# Designing an antibody against a staphylococcal DUF1798 protein

The target is a DUF1798 domain-containing protein from Staphylococcus, possibly a single domain of it: MTERPFQQLLADISEVESRYIAAREGQQYDFNNDIVPFVGQIDAHLTQTEQATQQFIAQRERIETLLKTLSVSCHDARTSKKQFYDQLKTIKHDIMTIMQ

The starting antibody Fv, numbered sequentially along each chain: VH: QVQLVQSGAEVKKPGSSVKVSCKASGYDIEDYNINWVRQAPGQGLEWMGWIDPDDGFPYYNPKFKGRVTITADKSTSTAYMELSSLRSEDTAVYYCARDDLDALLAYWGQGTTVTVSS VL: DIVMTQSPDSLAVSLGERATINCRSSQSLPSINGFRLVEWYQQKPGQPPKLLIYKTSERRSGVPDRFSGSGSGTDFTLTISSLQAEDVAVYYCFHSGGYPGTFGGGTKVEIK

Predicted structure:
Amino acid sequence: MTERPFQQLLADISEVESRYIAAREGQQYDFNNDIVPFVGQIDAHLTQTEQATQQFIAQRERIETLLKTLSVSCHDARTSKKQFYDQLKTIKHDIMTIMQ
Amino acid sequence: QVQLVQSGAEVKKPGSSVKVSCKASGYDIEDYNINWVRQAPGQGLEWMGWIDPDDGFPYYNPKFKGRVTITADKSTSTAYMELSSLRSEDTAVYYCARDDLDALLAYWGQGTTVTVSS
Amino acid sequence: DIVMTQSPDSLAVSLGERATINCRSSQSLPSINGFRLVEWYQQKPGQPPKLLIYKTSERRSGVPDRFSGSGSGTDFTLTISSLQAEDVAVYYCFHSGGYPGTFGGGTKVEIK
Repeated sequence: MTERPFQQLLADISEVESRYIAAREGQQYDFNNDIVPFVGQIDAHLTQTEQATQQFIAQRERIETLLKTLSVSCHDARTSKKQFYDQLKTIKHDIMTIMQ
Repeated sequence: QVQLVQSGAEVKKPGSSVKVSCKASGYDIEDYNINWVRQAPGQGLEWMGWIDPDDGFPYYNPKFKGRVTITADKSTSTAYMELSSLRSEDTAVYYCARDDLDALLAYWGQGTTVTVSS
Repeated sequence: DIVMTQSPDSLAVSLGERATINCRSSQSLPSINGFRLVEWYQQKPGQPPKLLIYKTSERRSGVPDRFSGSGSGTDFTLTISSLQAEDVAVYYCFHSGGYPGTFGGGTKVEIK
């Protein structure tokens, strides 16, 4: 039960990466129709993790901070590739730490 | 400290090309994107494109399709913007600008004046 | 493309008085935690633009606290609470959301 919200975040990371790759290849995203709904989904999934762990509060907070940032910036081809993937790796590492 | 130093002013004839340089210091150029913005005399600001120096991947405003080439050289920490087939309407100050992840144009170069005249 | 429309085109304000600059987006720009997509730039004659406000309301380090940004939806505002002589400049709003990002037309602020 406590790990299922974090499994959802792994799927979210894959979608964040897919959106970034598409943006770099020329995909245009509409702010109201494409970006806002996606950010809302990510925020709802992050909220579900608030009660899932008492032991990994710092990791959860870092996941929340970084994923909220990336859920917007992944739609912008102007987002630095190095910064994007460095942050994505950090999120994935923290999720894996929590789920062990 | 972050600093962007641009090449000097240029006077060009219609139909020629100009290449403006932007030397970055105070950070690793590959960590952040470089944007190019121009401003015609008495006019507002116009975004031209950007480059990710990490992999050399550029993006261009479609308005300039085919006339703008943006490049970067990591070994010299320098970005370049080349505008070809110059017209009198291309007379402007050309700026490079770096993002800081929260804002797109957080640090600006001093500007390079390009004058296109017969 | 999202069009940013600034008003007024020019504004004359007495020293020490409030200056208010408006920017309207052609589409709603709802506040999203972590990224508010409106930025404000100051440009003095002969100088490059300078970032003042990002994420709609966040002051950049070193910007005096008399500068504030606010807004949501389609309506955004830059406020200078007590105009100083060094605040004479052209001010631009900018959205950094969709591609391409676009500037407003600018607002020239002068001393009355």

All structures here are computed rather than measured, so read every effect on binding as a prediction.

## Around the target's Arg78 loop

Q: What does light-chain Gly97Arg do in CDR-L3?

A: Predicted binding is much stronger, and this design becomes the parent for subsequent mutations. Glycine makes a backbone hydrogen bond to target Arg78, whereas arginine lies against target Phe31, which light-chain Leu37 stops touching. The long side chain may offer the aromatic ring a better packing surface.

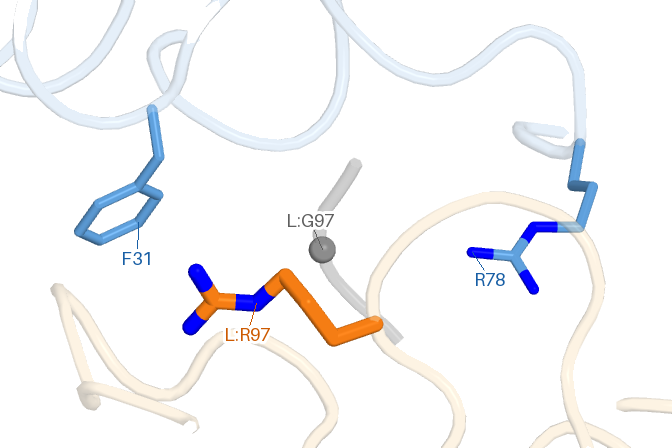
Light-chain Gly97Arg, with the old residue in gray, the new one in orange, and target Phe31 and Arg78 in blue. The close-ups each come from a single predicted structure, whose polar contacts are dashed; the text goes by what most predictions agree on, which may be fewer bonds.

Q: What about heavy-chain Asn33Tyr in CDR-H1 with Asp52Glu in CDR-H2?

A: The pair underperforms badly in silico. In the parent, Asn33 hydrogen-bonds to the backbone of target Arg78, while Asp52 forms a salt bridge with target Arg24 and a hydrogen bond to the Lys81 backbone. Longer side chains may not fit there, but the mutant has no reliable pose to inspect.

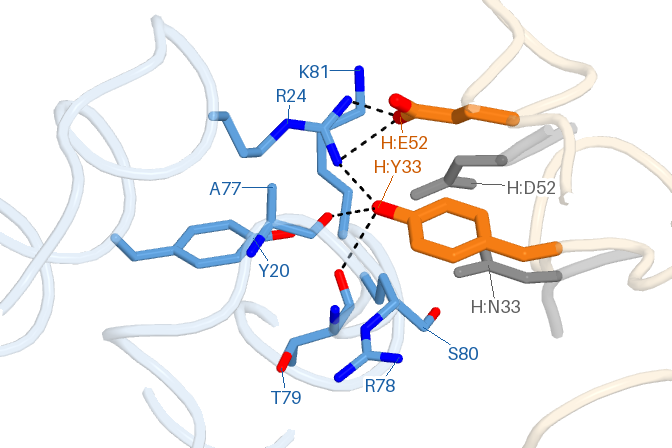
Heavy-chain Asn33Tyr and Asp52Glu near target Arg24, Arg78 and Lys81.

Q: How does light-chain Phe35Ala fare in CDR-L1?

A: It is predicted to destabilize the complex. Phenylalanine covers target Val72 and Ser73, while alanine only grazes Val72, probably leaving this helical surface less buried.

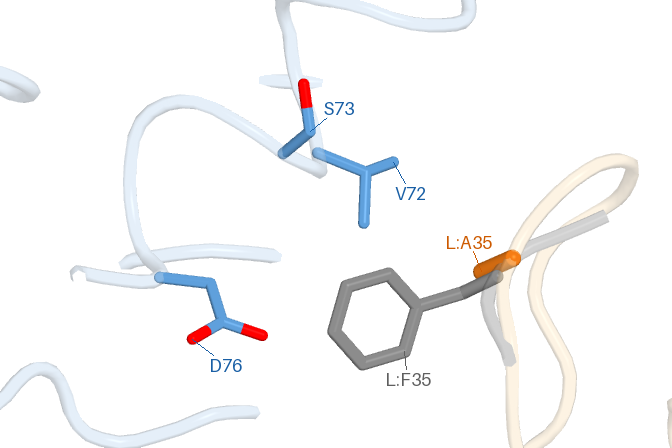
Light-chain Phe35Ala beside target Val72, Ser73 and Asp76.

Q: What follows from heavy-chain Asp31Glu in CDR-H1 plus light-chain Ser96Lys in CDR-L3?

A: Predicted binding is weaker. Both positions keep their backbone hydrogen bonds, but Glu31 rests against target Lys82 without the salt bridge that aspartate makes. Lys96 also brings positive charge near target Arg78. Either mutation could be responsible.

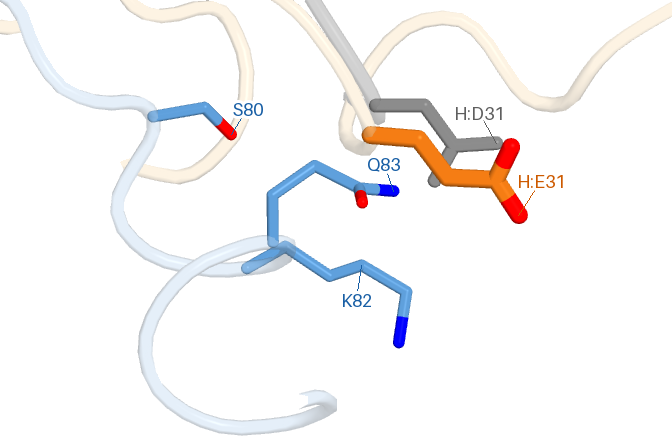
Heavy-chain Asp31Glu with target Ser80, Lys82 and Gln83.

## The hydrophobic patch and the basic residues

Q: How does light-chain Phe35Lys compare with the parent?

A: It underperforms by a wide margin in silico, and no dependable pose emerges. A flexible, charged side chain is presumably a poor substitute for a ring lying on target Val72 and Ser73.

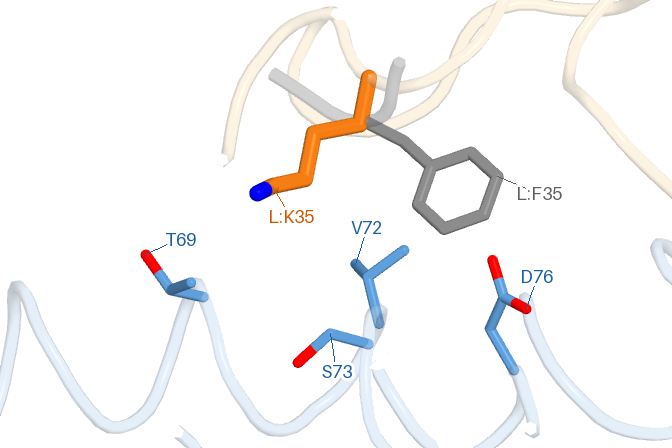
Light-chain Phe35Lys near target Thr69, Val72, Ser73 and Asp76.

Q: What does light-chain Pro30Asn do in CDR-L1?

A: The mutation weakens predicted binding. Both residues sit against target Phe31, so the contacts do not explain the difference.

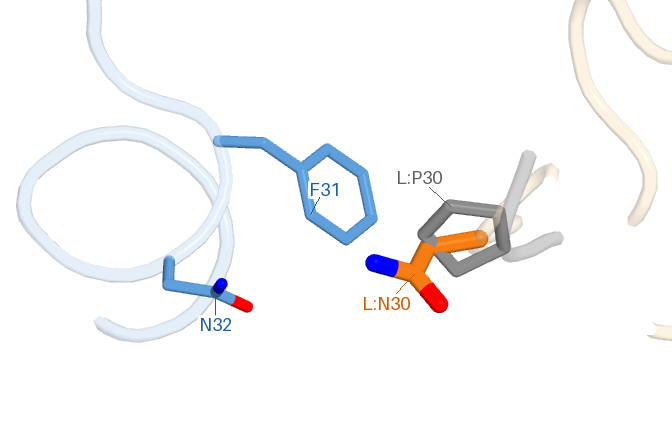
Light-chain Pro30Asn beside target Phe31 and Asn32.

Q: What happens with heavy-chain Asn33Leu and, in CDR-H2, Asp55Leu?

A: Together they are predicted to destabilize the complex severely. Leu33 touches target Arg78 but cannot replace asparagine's hydrogen bond. Leu55 touches target Arg24 but gives up the salt bridges to Arg24 and Lys81. Hydrophobic contact seems a poor trade for these polar interactions.

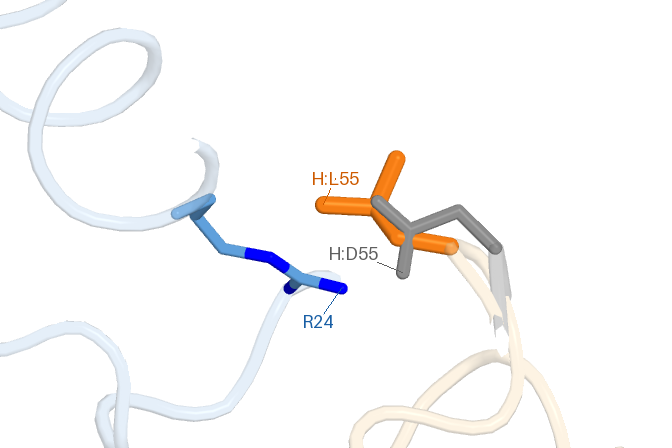
Heavy-chain Asp55Leu near target Arg24, with the old binder overlaid on the new pose.

Q: And light-chain Ile32Val with Phe35Ala, both in CDR-L1?

A: This step underperforms in silico. Ile32 reaches target Phe31, Val36, Val39 and Val72, whereas valine reaches only Phe31 and Val39. Ala35 keeps target Val72 but loses Ser73. Since Phe35Ala is unfavorable alone, the valine's share is unclear.

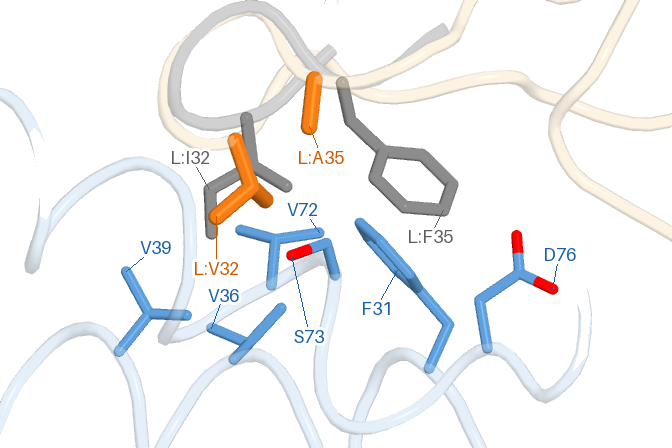
Light-chain Ile32Val and Phe35Ala with target Phe31, Val36, Val39, Val72 and Ser73.

Q: What is the effect of heavy-chain Asp55Glu?

A: Modelled binding is weaker. The salt bridges to target Arg24 and Lys81 survive, but heavy-chain Asp52 loses its hydrogen bond to the Lys81 backbone, and heavy-chain Asp31 loses its salt bridge to target Lys82. The extra methylene may push neighboring interactions out of alignment.

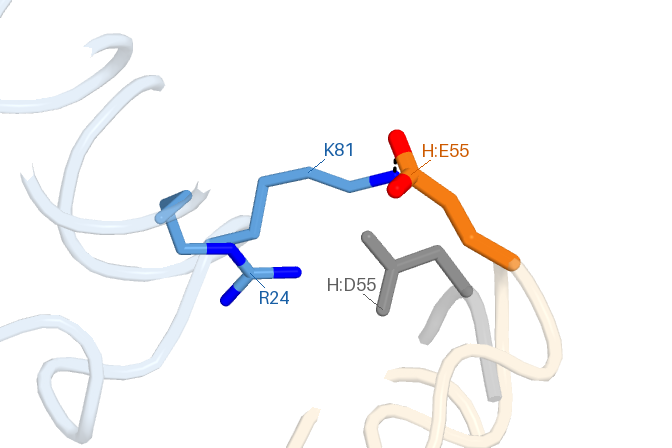
Heavy-chain Asp55Glu with target Arg24 and Lys81.

Q: How do heavy-chain Phe57Trp in CDR-H2 and light-chain Pro30Trp fare together?

A: Predicted binding is far weaker. In the parent, Phe57 lies against target Arg24 and Pro30 against target Phe31. Either tryptophan might crowd its site, though the mutant's pose is too uncertain to tell.

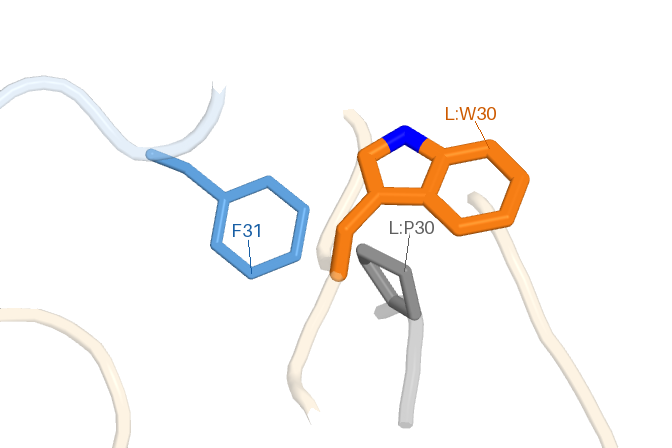
Light-chain Pro30Trp beside target Phe31.

Q: What about light-chain Pro30Glu?

A: It outperforms the parent in silico and is carried forward alongside light-chain Gly97Arg. Glutamate contacts target Phe31, just as proline and asparagine do, so the contacts leave this gain unexplained.

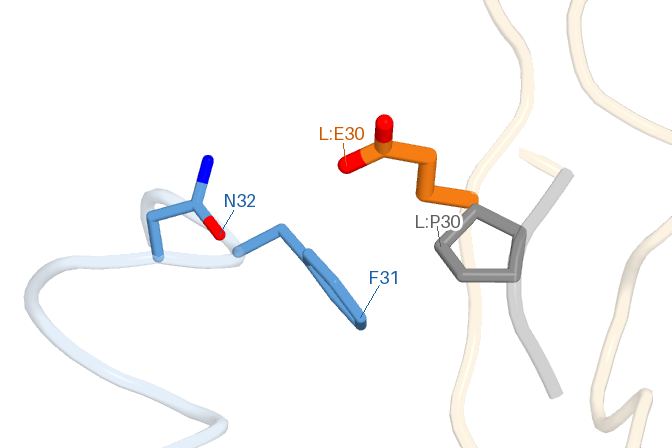
Light-chain Pro30Glu beside target Phe31 and Asn32.

Q: What comes of light-chain Glu30Met with Ile32Trp?

A: The combination is predicted to destabilize the complex greatly, and it yields no trustworthy pose. Both parent residues touch target Phe31, and Ile32 also nestles against Val36, Val39 and Val72. Tryptophan may be too bulky there, but losing the glutamate could also matter.

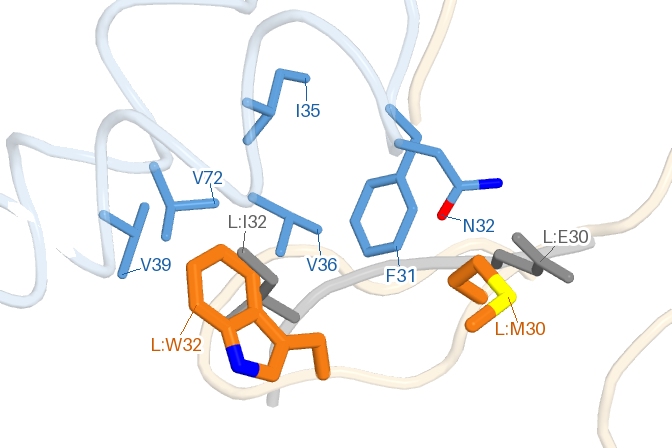
Light-chain Glu30Met and Ile32Trp with target Phe31, Val36, Val39 and Val72.

## Along the target from Asp76 to Gln83

Q: What does heavy-chain Leu101Glu do in CDR-H3?

A: Predicted binding is essentially unchanged, so the parent stays. Leucine rests on target Gln83 and glutamate merely brushes it, suggesting that this contact contributes little.

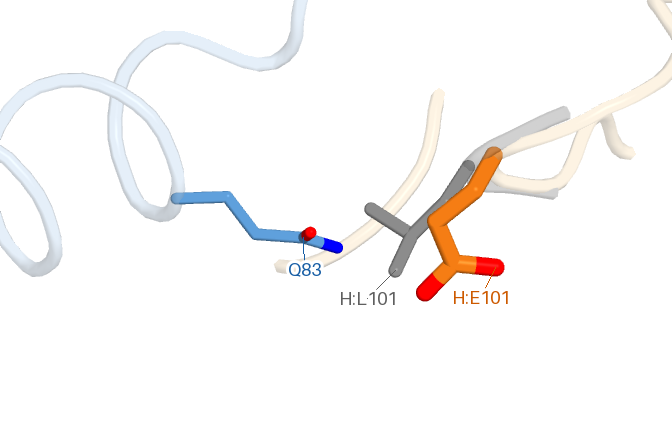
Heavy-chain Leu101Glu near target Gln83.

Q: How about heavy-chain Asp99Asn in CDR-H3 with light-chain Ser31Pro in CDR-L1?

A: In silico, the pair underperforms heavily. Asp99 only skims target Arg78, as Ser31 does target Phe31, and neither replacement holds a lasting contact. Elsewhere, light-chain Tyr99 loses hydrogen bonds to target Asp76 and Ala77. Removing a charge near Arg78 or constraining a loop with proline may disturb the interface indirectly.

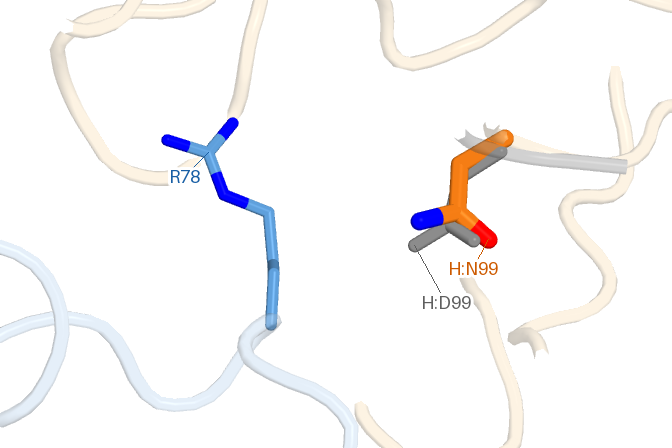
Heavy-chain Asp99Asn near target Arg78.

Q: What happens when heavy-chain Asp55Glu joins light-chain Tyr99Phe in CDR-L3?

A: Computed binding is much weaker. Glu55 retains the salt bridges to target Arg24 and Lys81. Tyr99 hydrogen-bonds to target Asp76 and the Ala77 backbone, while phenylalanine makes no persistent contact. The drop exceeds that for Asp55Glu alone, which suggests the tyrosine hydroxyl matters, although that step used an earlier parent.

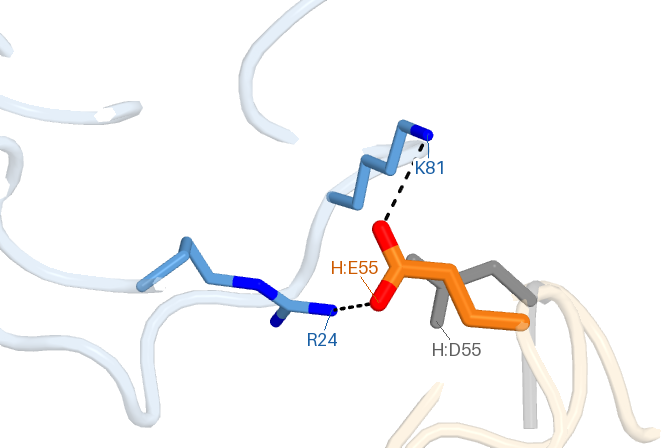
Heavy-chain Asp55Glu beside target Arg24 and Lys81.

Q: What results from heavy-chain Asp31Glu with Asp54Tyr in CDR-H2?

A: The pair is predicted to stabilize the complex, and both mutations are kept. Glu31 trades the salt bridge with target Lys82 for packing, and its backbone hydrogen-bonds to target Gln83 as well as Ser80. Tyr54 lies against target Lys81 and Lys82, where aspartate touches only Lys82. A ring may suit the lysines' hydrocarbon stems, but neither mutation is tested alone.

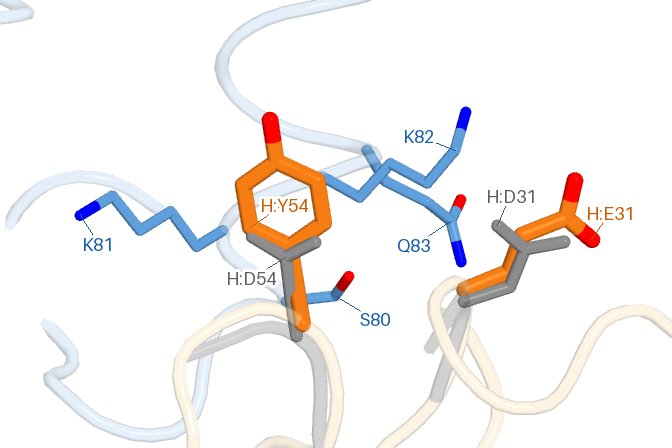
Heavy-chain Asp31Glu and Asp54Tyr with target Ser80, Lys81, Lys82 and Gln83.

## The whole interface

The best design combines light-chain Pro30Glu and Gly97Arg with heavy-chain Asp31Glu and Asp54Tyr, and it far outperforms the starting antibody in silico.

Its sequence: VH: QVQLVQSGAEVKKPGSSVKVSCKASGYDIEEYNINWVRQAPGQGLEWMGWIDPYDGFPYYNPKFKGRVTITADKSTSTAYMELSSLRSEDTAVYYCARDDLDALLAYWGQGTTVTVSS VL: DIVMTQSPDSLAVSLGERATINCRSSQSLESINGFRLVEWYQQKPGQPPKLLIYKTSERRSGVPDRFSGSGSGTDFTLTISSLQAEDVAVYYCFHSRGYPGTFGGGTKVEIK

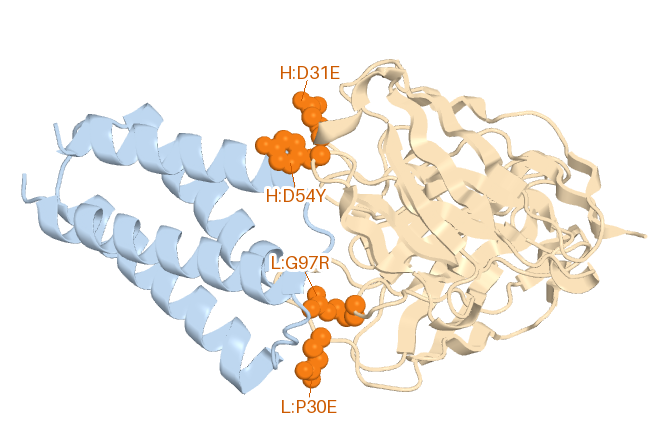
The final complex, with the target in pale blue, the binder in pale orange, and side chains that differ from the start as orange spheres.

On the target's hydrophobic patch of Phe31, Val36, Val39 and Val72, the predictions favor a branched aliphatic residue at light-chain Ile32 and an aromatic ring at light-chain Phe35. They also prefer glutamate at light-chain position 30 and arginine at 97, although the arginine's contact with target Phe31 does not persist in the final model.

Along the target's loop, they favor keeping the hydrogen-bonding side chains of heavy-chain Asn33 and light-chain Tyr99. Heavy-chain Trp50 and Leu104 and the backbones of light-chain Ser96 and Gly98 also surround target Arg78. Facing target Arg24 and Lys81, the preference is for short acidic residues at heavy-chain Asp52 and Asp55, with heavy-chain Glu31 and Tyr54 together covering target Lys82.

The predictions argue against putting a small or charged residue in place of light-chain Phe35, and against lengthening heavy-chain Asp55. With less certainty, because the evidence comes from paired mutations, they also discourage replacing polar contacts with hydrophobic ones or crowding target Phe31 with tryptophan.